How can a binder grip a surface made mostly of polar, acid-rich helix and the edge of a strand? Polar groups give up water when they are buried, and they need well-placed partners in return. That was the problem posed by our target, a DUF4864 domain-containing protein from Alphaproteobacteria.

The target sequence was: MRFVFSICMLIMLGQSEVRADERSSAIQEVITNQISAFLSDDVDKAYGFASSNIKKVFPSPQSFGRMVQNGYPMIWRPESFEFLELREGAEDLFQGILITDGEDAKHIIIYQMAKEQGAWKIDGVRVRSLPAKSI

The starting binder, a nanobody, was: QVQLQESGGGLVQAGGSLRLSCAASGRISSIDIMGWYRQAPGKERELVATIHSKGVKSYADSVRGRFTIARDNAKNTVYLQMNSLNPEDTAVYYCNAKDLLSSGTDVIHYWGQGTQVTVSS

Predicted structure:
Amino acid sequence: MRFVFSICMLIMLGQSEVRADERSSAIQEVITNQISAFLSDDVDKAYGFASSNIKKVFPSPQSFGRMVQNGYPMIWRPESFEFLELREGAEDLFQGILITDGEDAKHIIIYQMAKEQGAWKIDGVRVRSLPAKSI
Amino acid sequence: QVQLQESGGGLVQAGGSLRLSCAASGRISSIDIMGWYRQAPGKERELVATIHSKGVKSYADSVRGRFTIARDNAKNTVYLQMNSLNPEDTAVYYCNAKDLLSSGTDVIHYWGQGTQVTVSS
Repeated sequence: MRFVFSICMLIMLGQSEVRADERSSAIQEVITNQISAFLSDDVDKAYGFASSNIKKVFPSPQSFGRMVQNGYPMIWRPESFEFLELREGAEDLFQGILITDGEDAKHIIIYQMAKEQGAWKIDGVRVRSLPAKSI
Repeated sequence: QVQLQESGGGLVQAGGSLRLSCAASGRISSIDIMGWYRQAPGKERELVATIHSKGVKSYADSVRGRFTIARDNAKNTVYLQMNSLNPEDTAVYYCNAKDLLSSGTDVIHYWGQGTQVTVSS
């Protein structure tokens, strides 16, 4: 007795889930470009990377730039920075970075990231400074 | 226009080291950021490291502590020193230069043709 199965099932198609988190590189580029804009004293360009929520609180590039310069001097003039883990929250992504400032002090910065009209924007910042290395 | 030429890729055993070079030519005075991206087969291109014209450096989490970016301003050349390589570092590495002087948040990217790095276990 011979059984012939004439149907070959190719089922290994239709994987539509997101692969490696391409969002990590895009988010890191936005943060890098905003810091570059601060380094160039281009607060207009830096403001472009801020979310609509940030712009409601700081309605001009000048007010935004003054807030960063006065409140986040480690972001305004870093010596170097290293990206940390990207973490997914309920509705937001959170990108950590380790900033070393010009006095060799270390700061952990948490960027809250939101996507607006297809572009990643900076929607919030939280700072946790670390002690500078003593003598 | 900006032209970028990579060199220094190759085959290396895990734990080994390689140094990539990228020489820039053309209208390079407008370039704010240079750096390296990489793309493994079947993956998206990812940011590896950058160096700003004022010397500020950045690194992706995956290469932090293992890779060092540097710039020789006299030669308009950027280097990526890659230490403690593992098989997951296997990719085509692309030199990148960014012009942030364009309007708005637009960024003009210039790309090299890429150099293969293969890390065998």

Numbering runs sequentially along each chain, with no antibody scheme. Every structure and every change in binding was predicted, and none was measured.

At the outset, the binder's CDR2 paired backbone to backbone with target strand residues F81 and F83. Its framework lay against the helix bearing target S25, Q28 and E29, and CDR3 reached target K45, G48 and F49. Each variant was compared with the parent sequence, meaning the best design up to that point.

In the first variant, K57I with T105L made predicted binding much weaker. Binder K57 had paired with target F81 through its backbone, while T105 in CDR3 rested against target G48 and F49. The variant had no reliable pose, so its new contacts were unknown. Isoleucine keeps the backbone groups, but leucine may have been too large beside that helix.

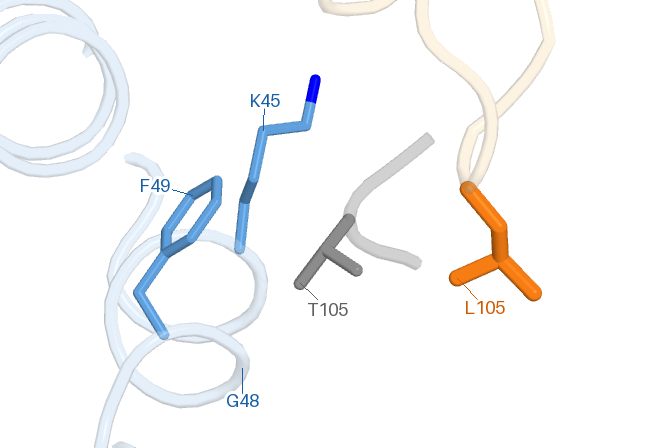
T105L overlaid on the parent's pose near target K45, G48 and F49, with the old side chain gray, the new one orange and target residues blue. These views use one predicted model apiece and draw its polar contacts as dashes; a bond that most other predictions lack is treated as absent in the text.

Should V56L and S58D be adopted, the prediction ran, the target would be held far more weakly. Both CDR2 residues had touched target F81, and V56 also met L39. No convincing complex emerged. Aspartate plausibly paid a price for bringing a charge against an aromatic ring.

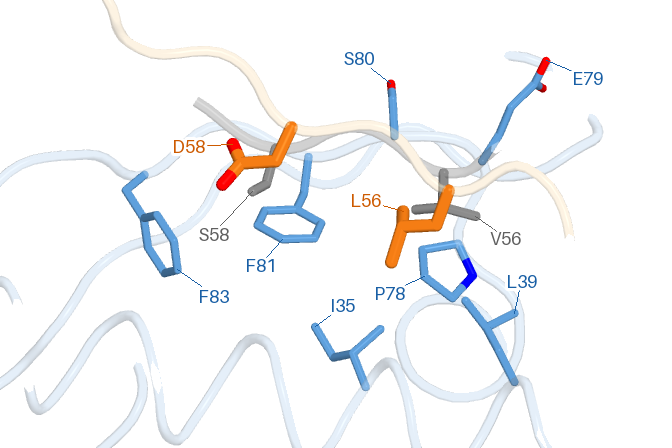
V56L and S58D near target L39, F81 and F83.

Think of the next variant, H52K, V56L and L100A, as a large predicted downgrade. Binder H52 had hydrogen-bonded to target S36 and leaned on L39, and L100 had covered target N33 and K45. Placement became uncertain. Losing a compact ring and most of a leucine could have stripped packing from two loops, with V56L again a suspect.

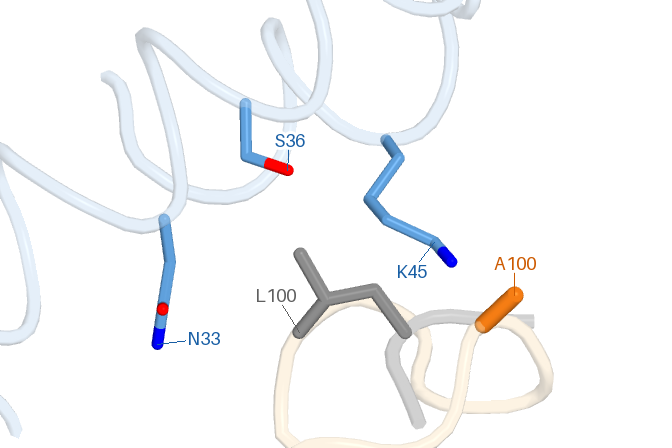
L100A overlaid on the parent's pose, with target N33, S36 and K45.

Note that D32L with T105N was expected to weaken the complex greatly. Binder D32, in CDR1, had only grazed target S36 and S40, while T105 sat against G48 and F49. With no dependable pose, I can only suggest that leucine suited the serines poorly, or asparagine the phenylalanine.

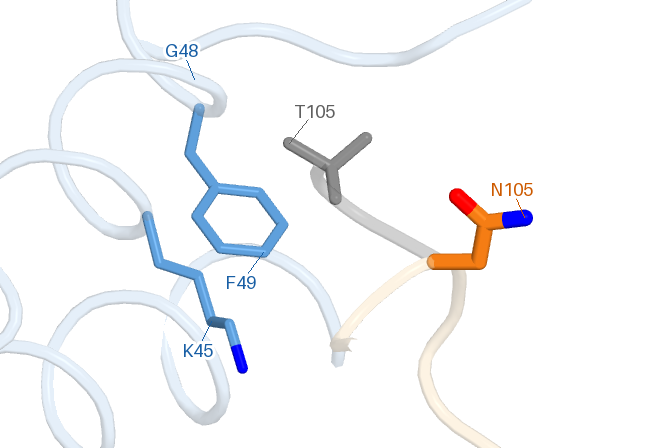
T105N overlaid on the parent's pose, with target K45, G48 and F49.

I33K with T105L made modelled binding far weaker. Binder I33 had lain against target S36, and lysine would bring a charge to that uncharged contact. The binder could not be placed with confidence, and the returning leucine near target F49 may have shared the blame.

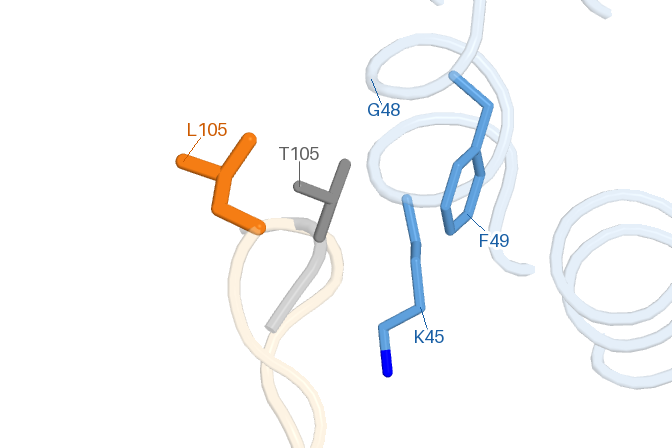
T105L overlaid on the parent's pose beside target K45, G48 and F49.

Were H52Y, L100I and L101F adopted, the target would be held much more loosely, according to the prediction. These replacements altered binder H52 at target S36 and L39, L100 at target N33 and K45, and L101, which just brushed K45. No trustworthy arrangement resulted. Larger rings and a shifted branch may have spoiled the fit.

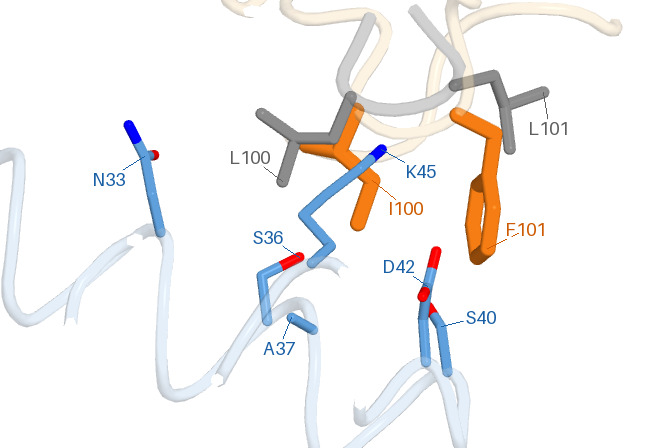
L100I and L101F overlaid on the parent's pose, near target N33, S36 and K45.

Think of I33L with Y59H as a predicted upgrade to binding. Where isoleucine had met only target S36, leucine reached T32 too, probably because it branches farther from the backbone. Binder H59 preserved the backbone bonds to target F81 and F83, and V56 gained contact with target E79. Neither replacement could be credited alone, and both entered the parent sequence.

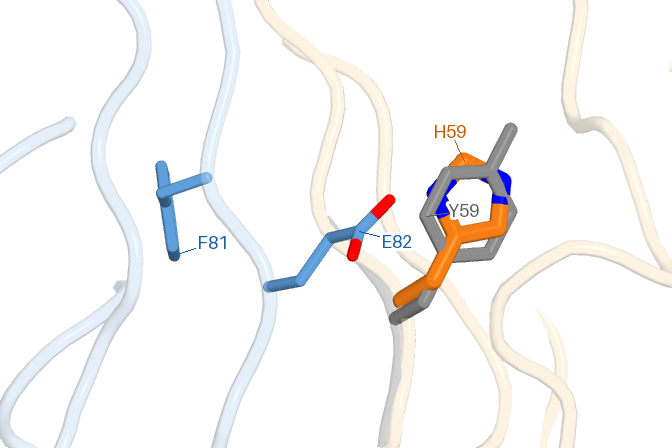
Y59H with target F81 and E82.

Note that D32I with D106G was expected to leave the complex much weaker. In the new parent sequence, binder D32 hydrogen-bonded to target S40, whereas isoleucine found no stable partner. Position 106 in CDR3 had none before or after. The binder shifted, with L33 leaving target S36 and V56 leaving target P78 and E79. A bulky hydrophobic group at position 32 may have displaced it.

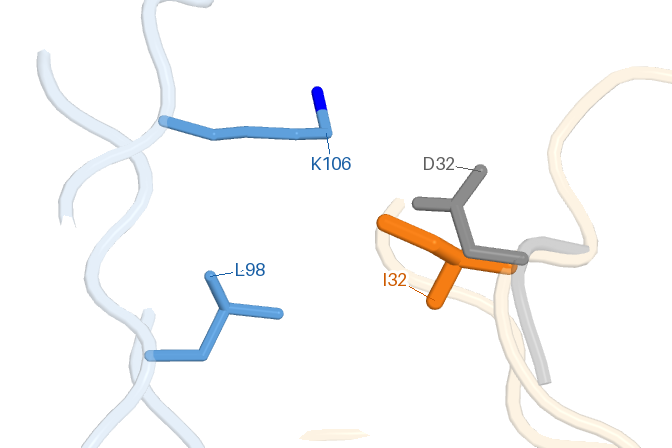
D32I, with the old binder laid onto the new pose, and target L98 and K106.

K98Y with L101R made computed binding far weaker and left the pose unresolved. These CDR3 residues had scarcely reached target N33 and K45, respectively, so lost contacts explained little. Arginine may have been repelled by K45, or tyrosine may have disturbed the loop.

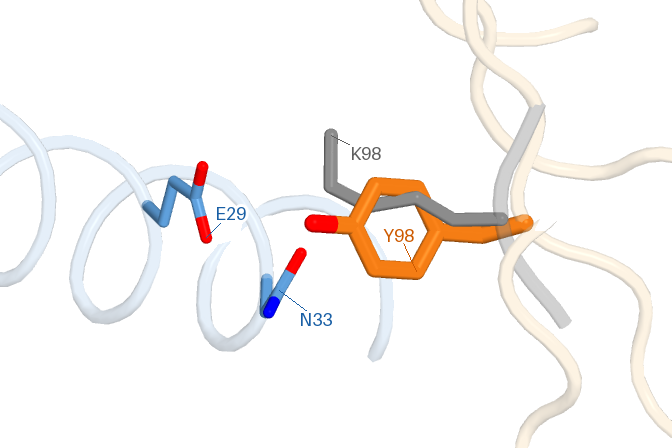
K98Y overlaid on the parent's pose, with target E29 and N33.

Should T50A and K98Y be adopted, the predicted hold on the target would be much weaker. Binder T50, in CDR2, had rested on target T32, and alanine would offer less surface there. No credible pose was found. The repeat of K98Y, near target N33, cast suspicion on it without isolating it.

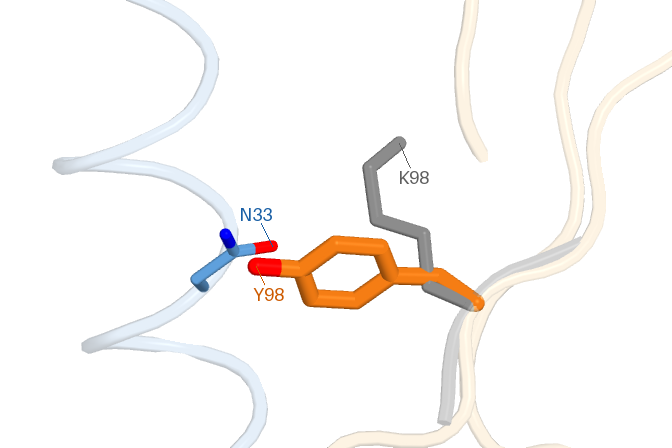
K98Y overlaid on the parent's pose beside target N33.

Think of S58N with G104D as a steep downgrade in predicted binding. Binder S58 had nestled against target F81, and G104 had skimmed target D44, K45, G48 and F49. The docking became unreliable. Aspartate could have repelled D44 or strained a loop that needed glycine, and asparagine could have crowded F81.

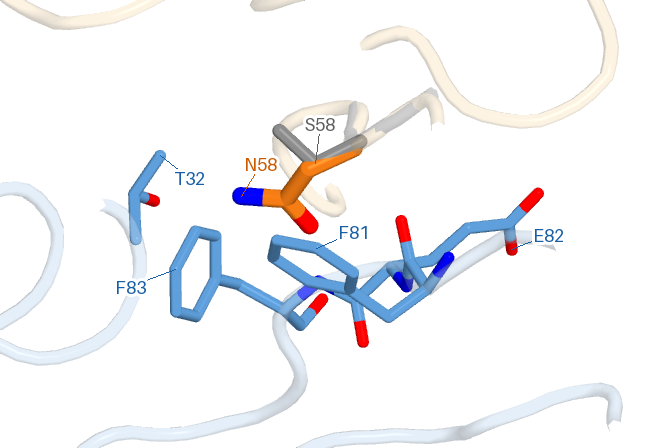
S58N overlaid on the parent's pose, with target T32, F81, E82 and F83.

Note that D32A, T105S and D106G together were expected to strengthen the complex. Binder A32 gave up the hydrogen bond to target S40 and made only glancing contact. S105 stayed against target F49, and G106 gained a backbone hydrogen bond to target K45. Binder K54 also came near target R77, a like charge, which the design tolerated. Smaller residues may have let CDR3 settle. Since D106G had also accompanied D32I, its effect seemed to depend on context. All three replacements joined the parent sequence.

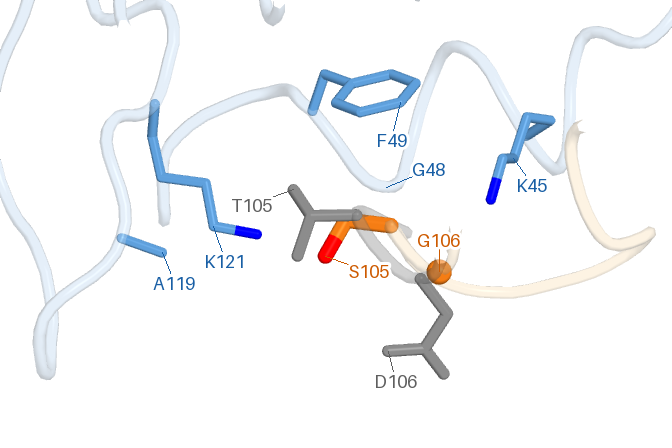
T105S and D106G near target K45, G48 and F49.

L33H with L101P made predicted binding much weaker, with no well-defined pose. Binder L33 had covered target T32 and S36, and the backbone of L101 now hydrogen-bonded to target K45. Histidine may have packed less well than leucine, while proline could have bent the loop away from K45.

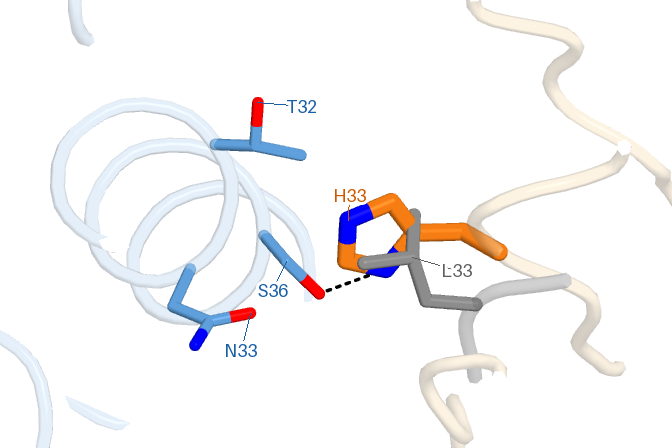
L33H with target T32, N33 and S36.

Were G55D and S58I adopted, the target would be held far more weakly in the model. Binder G55 had lain at the fringe of target E79, and S58 against target F81. No firm placement emerged. One acid approaching another is a likely cost, as is a branched side chain in a space fitted to serine.

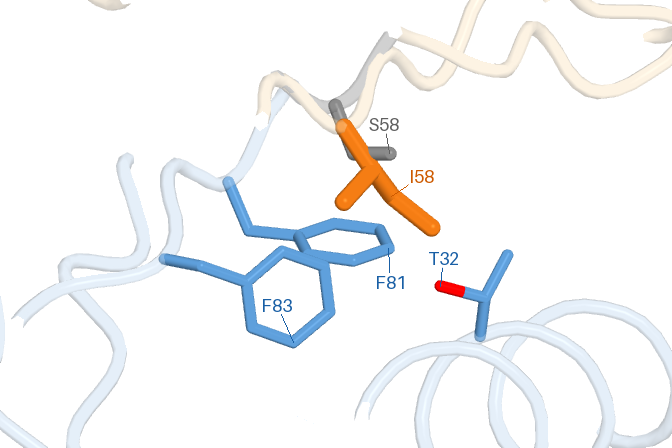
S58I overlaid on the parent's pose, with target T32, F81 and F83.

Think of S58A with S105P as a large downgrade to expected binding. Binder A58 still touched target F81, and P105 met target G48 as well as F49. Binder R64 regained a salt bridge to target E82, but H59 lost its hydrogen bond and packing there, and L47 left target Q28. These mixed changes hardly explained so large a drop. Perhaps the serine hydroxyl at 58 mattered, or proline constrained CDR3.

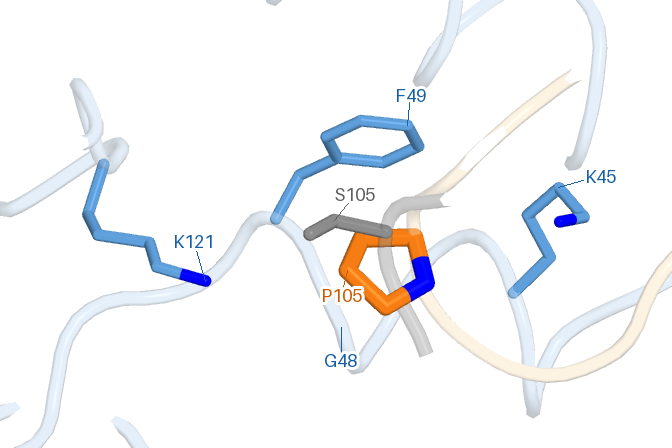
S105P near target K45, G48 and F49.

Note that H52Y, L101E and G106Y were expected to weaken the complex severely. Binder H52 had by now hydrogen-bonded to both target S36 and S40, and the backbones of L101 and G106 to target K45. The variant had no secure pose. Glutamate might have paired with K45, but any benefit was apparently outweighed, perhaps by crowding from the tyrosines.

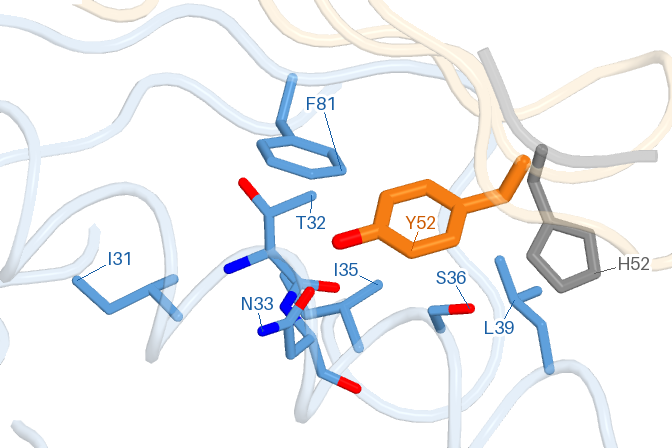
H52Y overlaid on the parent's pose, near target S36, L39 and F81.

The best design overall carried D32A, I33L, Y59H, T105S and D106G. It was predicted to bind far better than the starting nanobody, with a confidently modelled interface.

Its sequence was: QVQLQESGGGLVQAGGSLRLSCAASGRISSIALMGWYRQAPGKERELVATIHSKGVKSHADSVRGRFTIARDNAKNTVYLQMNSLNPEDTAVYYCNAKDLLSSGSGVIHYWGQGTQVTVSS

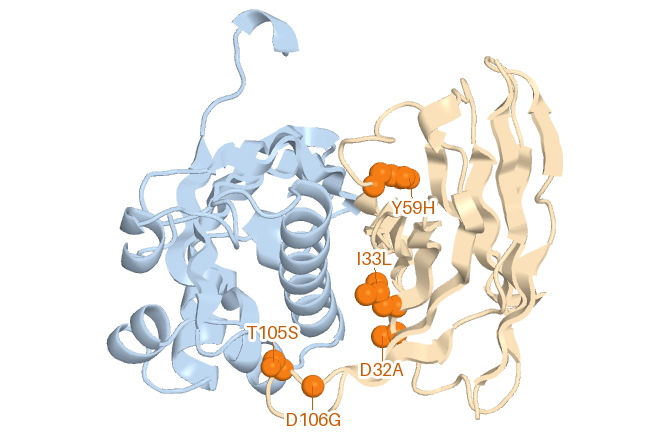
The final complex, with the target pale blue, the binder pale orange and side chains that differ from the start as orange spheres.

So what did this target want? Replacements always came in groups, so these preferences are inferences. Along the strand, the predictions favored backbone pairing from binder 57 and 59 to target F81 and F83, with histidine at 59 also reaching E82. They favored valine at 56 and serine at 58 against F81.

On the helices, they favored binder L33 and T50 over target T32, and H52 bonding to target S36 and S40. The framework contributed Y37 at target E29, L47 at target S25 and Q28, and D61 and R64 at target L84. In CDR3, the preference was for L100 across target N33 and K45, a small residue at 105 against target F49, and the backbones of L101, G104 and G106 bonding to K45.

The predictions argued against large hydrophobic groups at binder 32, lysine or histidine at 33, tyrosine at 52, 98 or 106, acids at 55, 58 or 104, and proline at 101 or 105. Overall, they favored compact side chains that let the binder's backbone come close enough to make its own hydrogen bonds.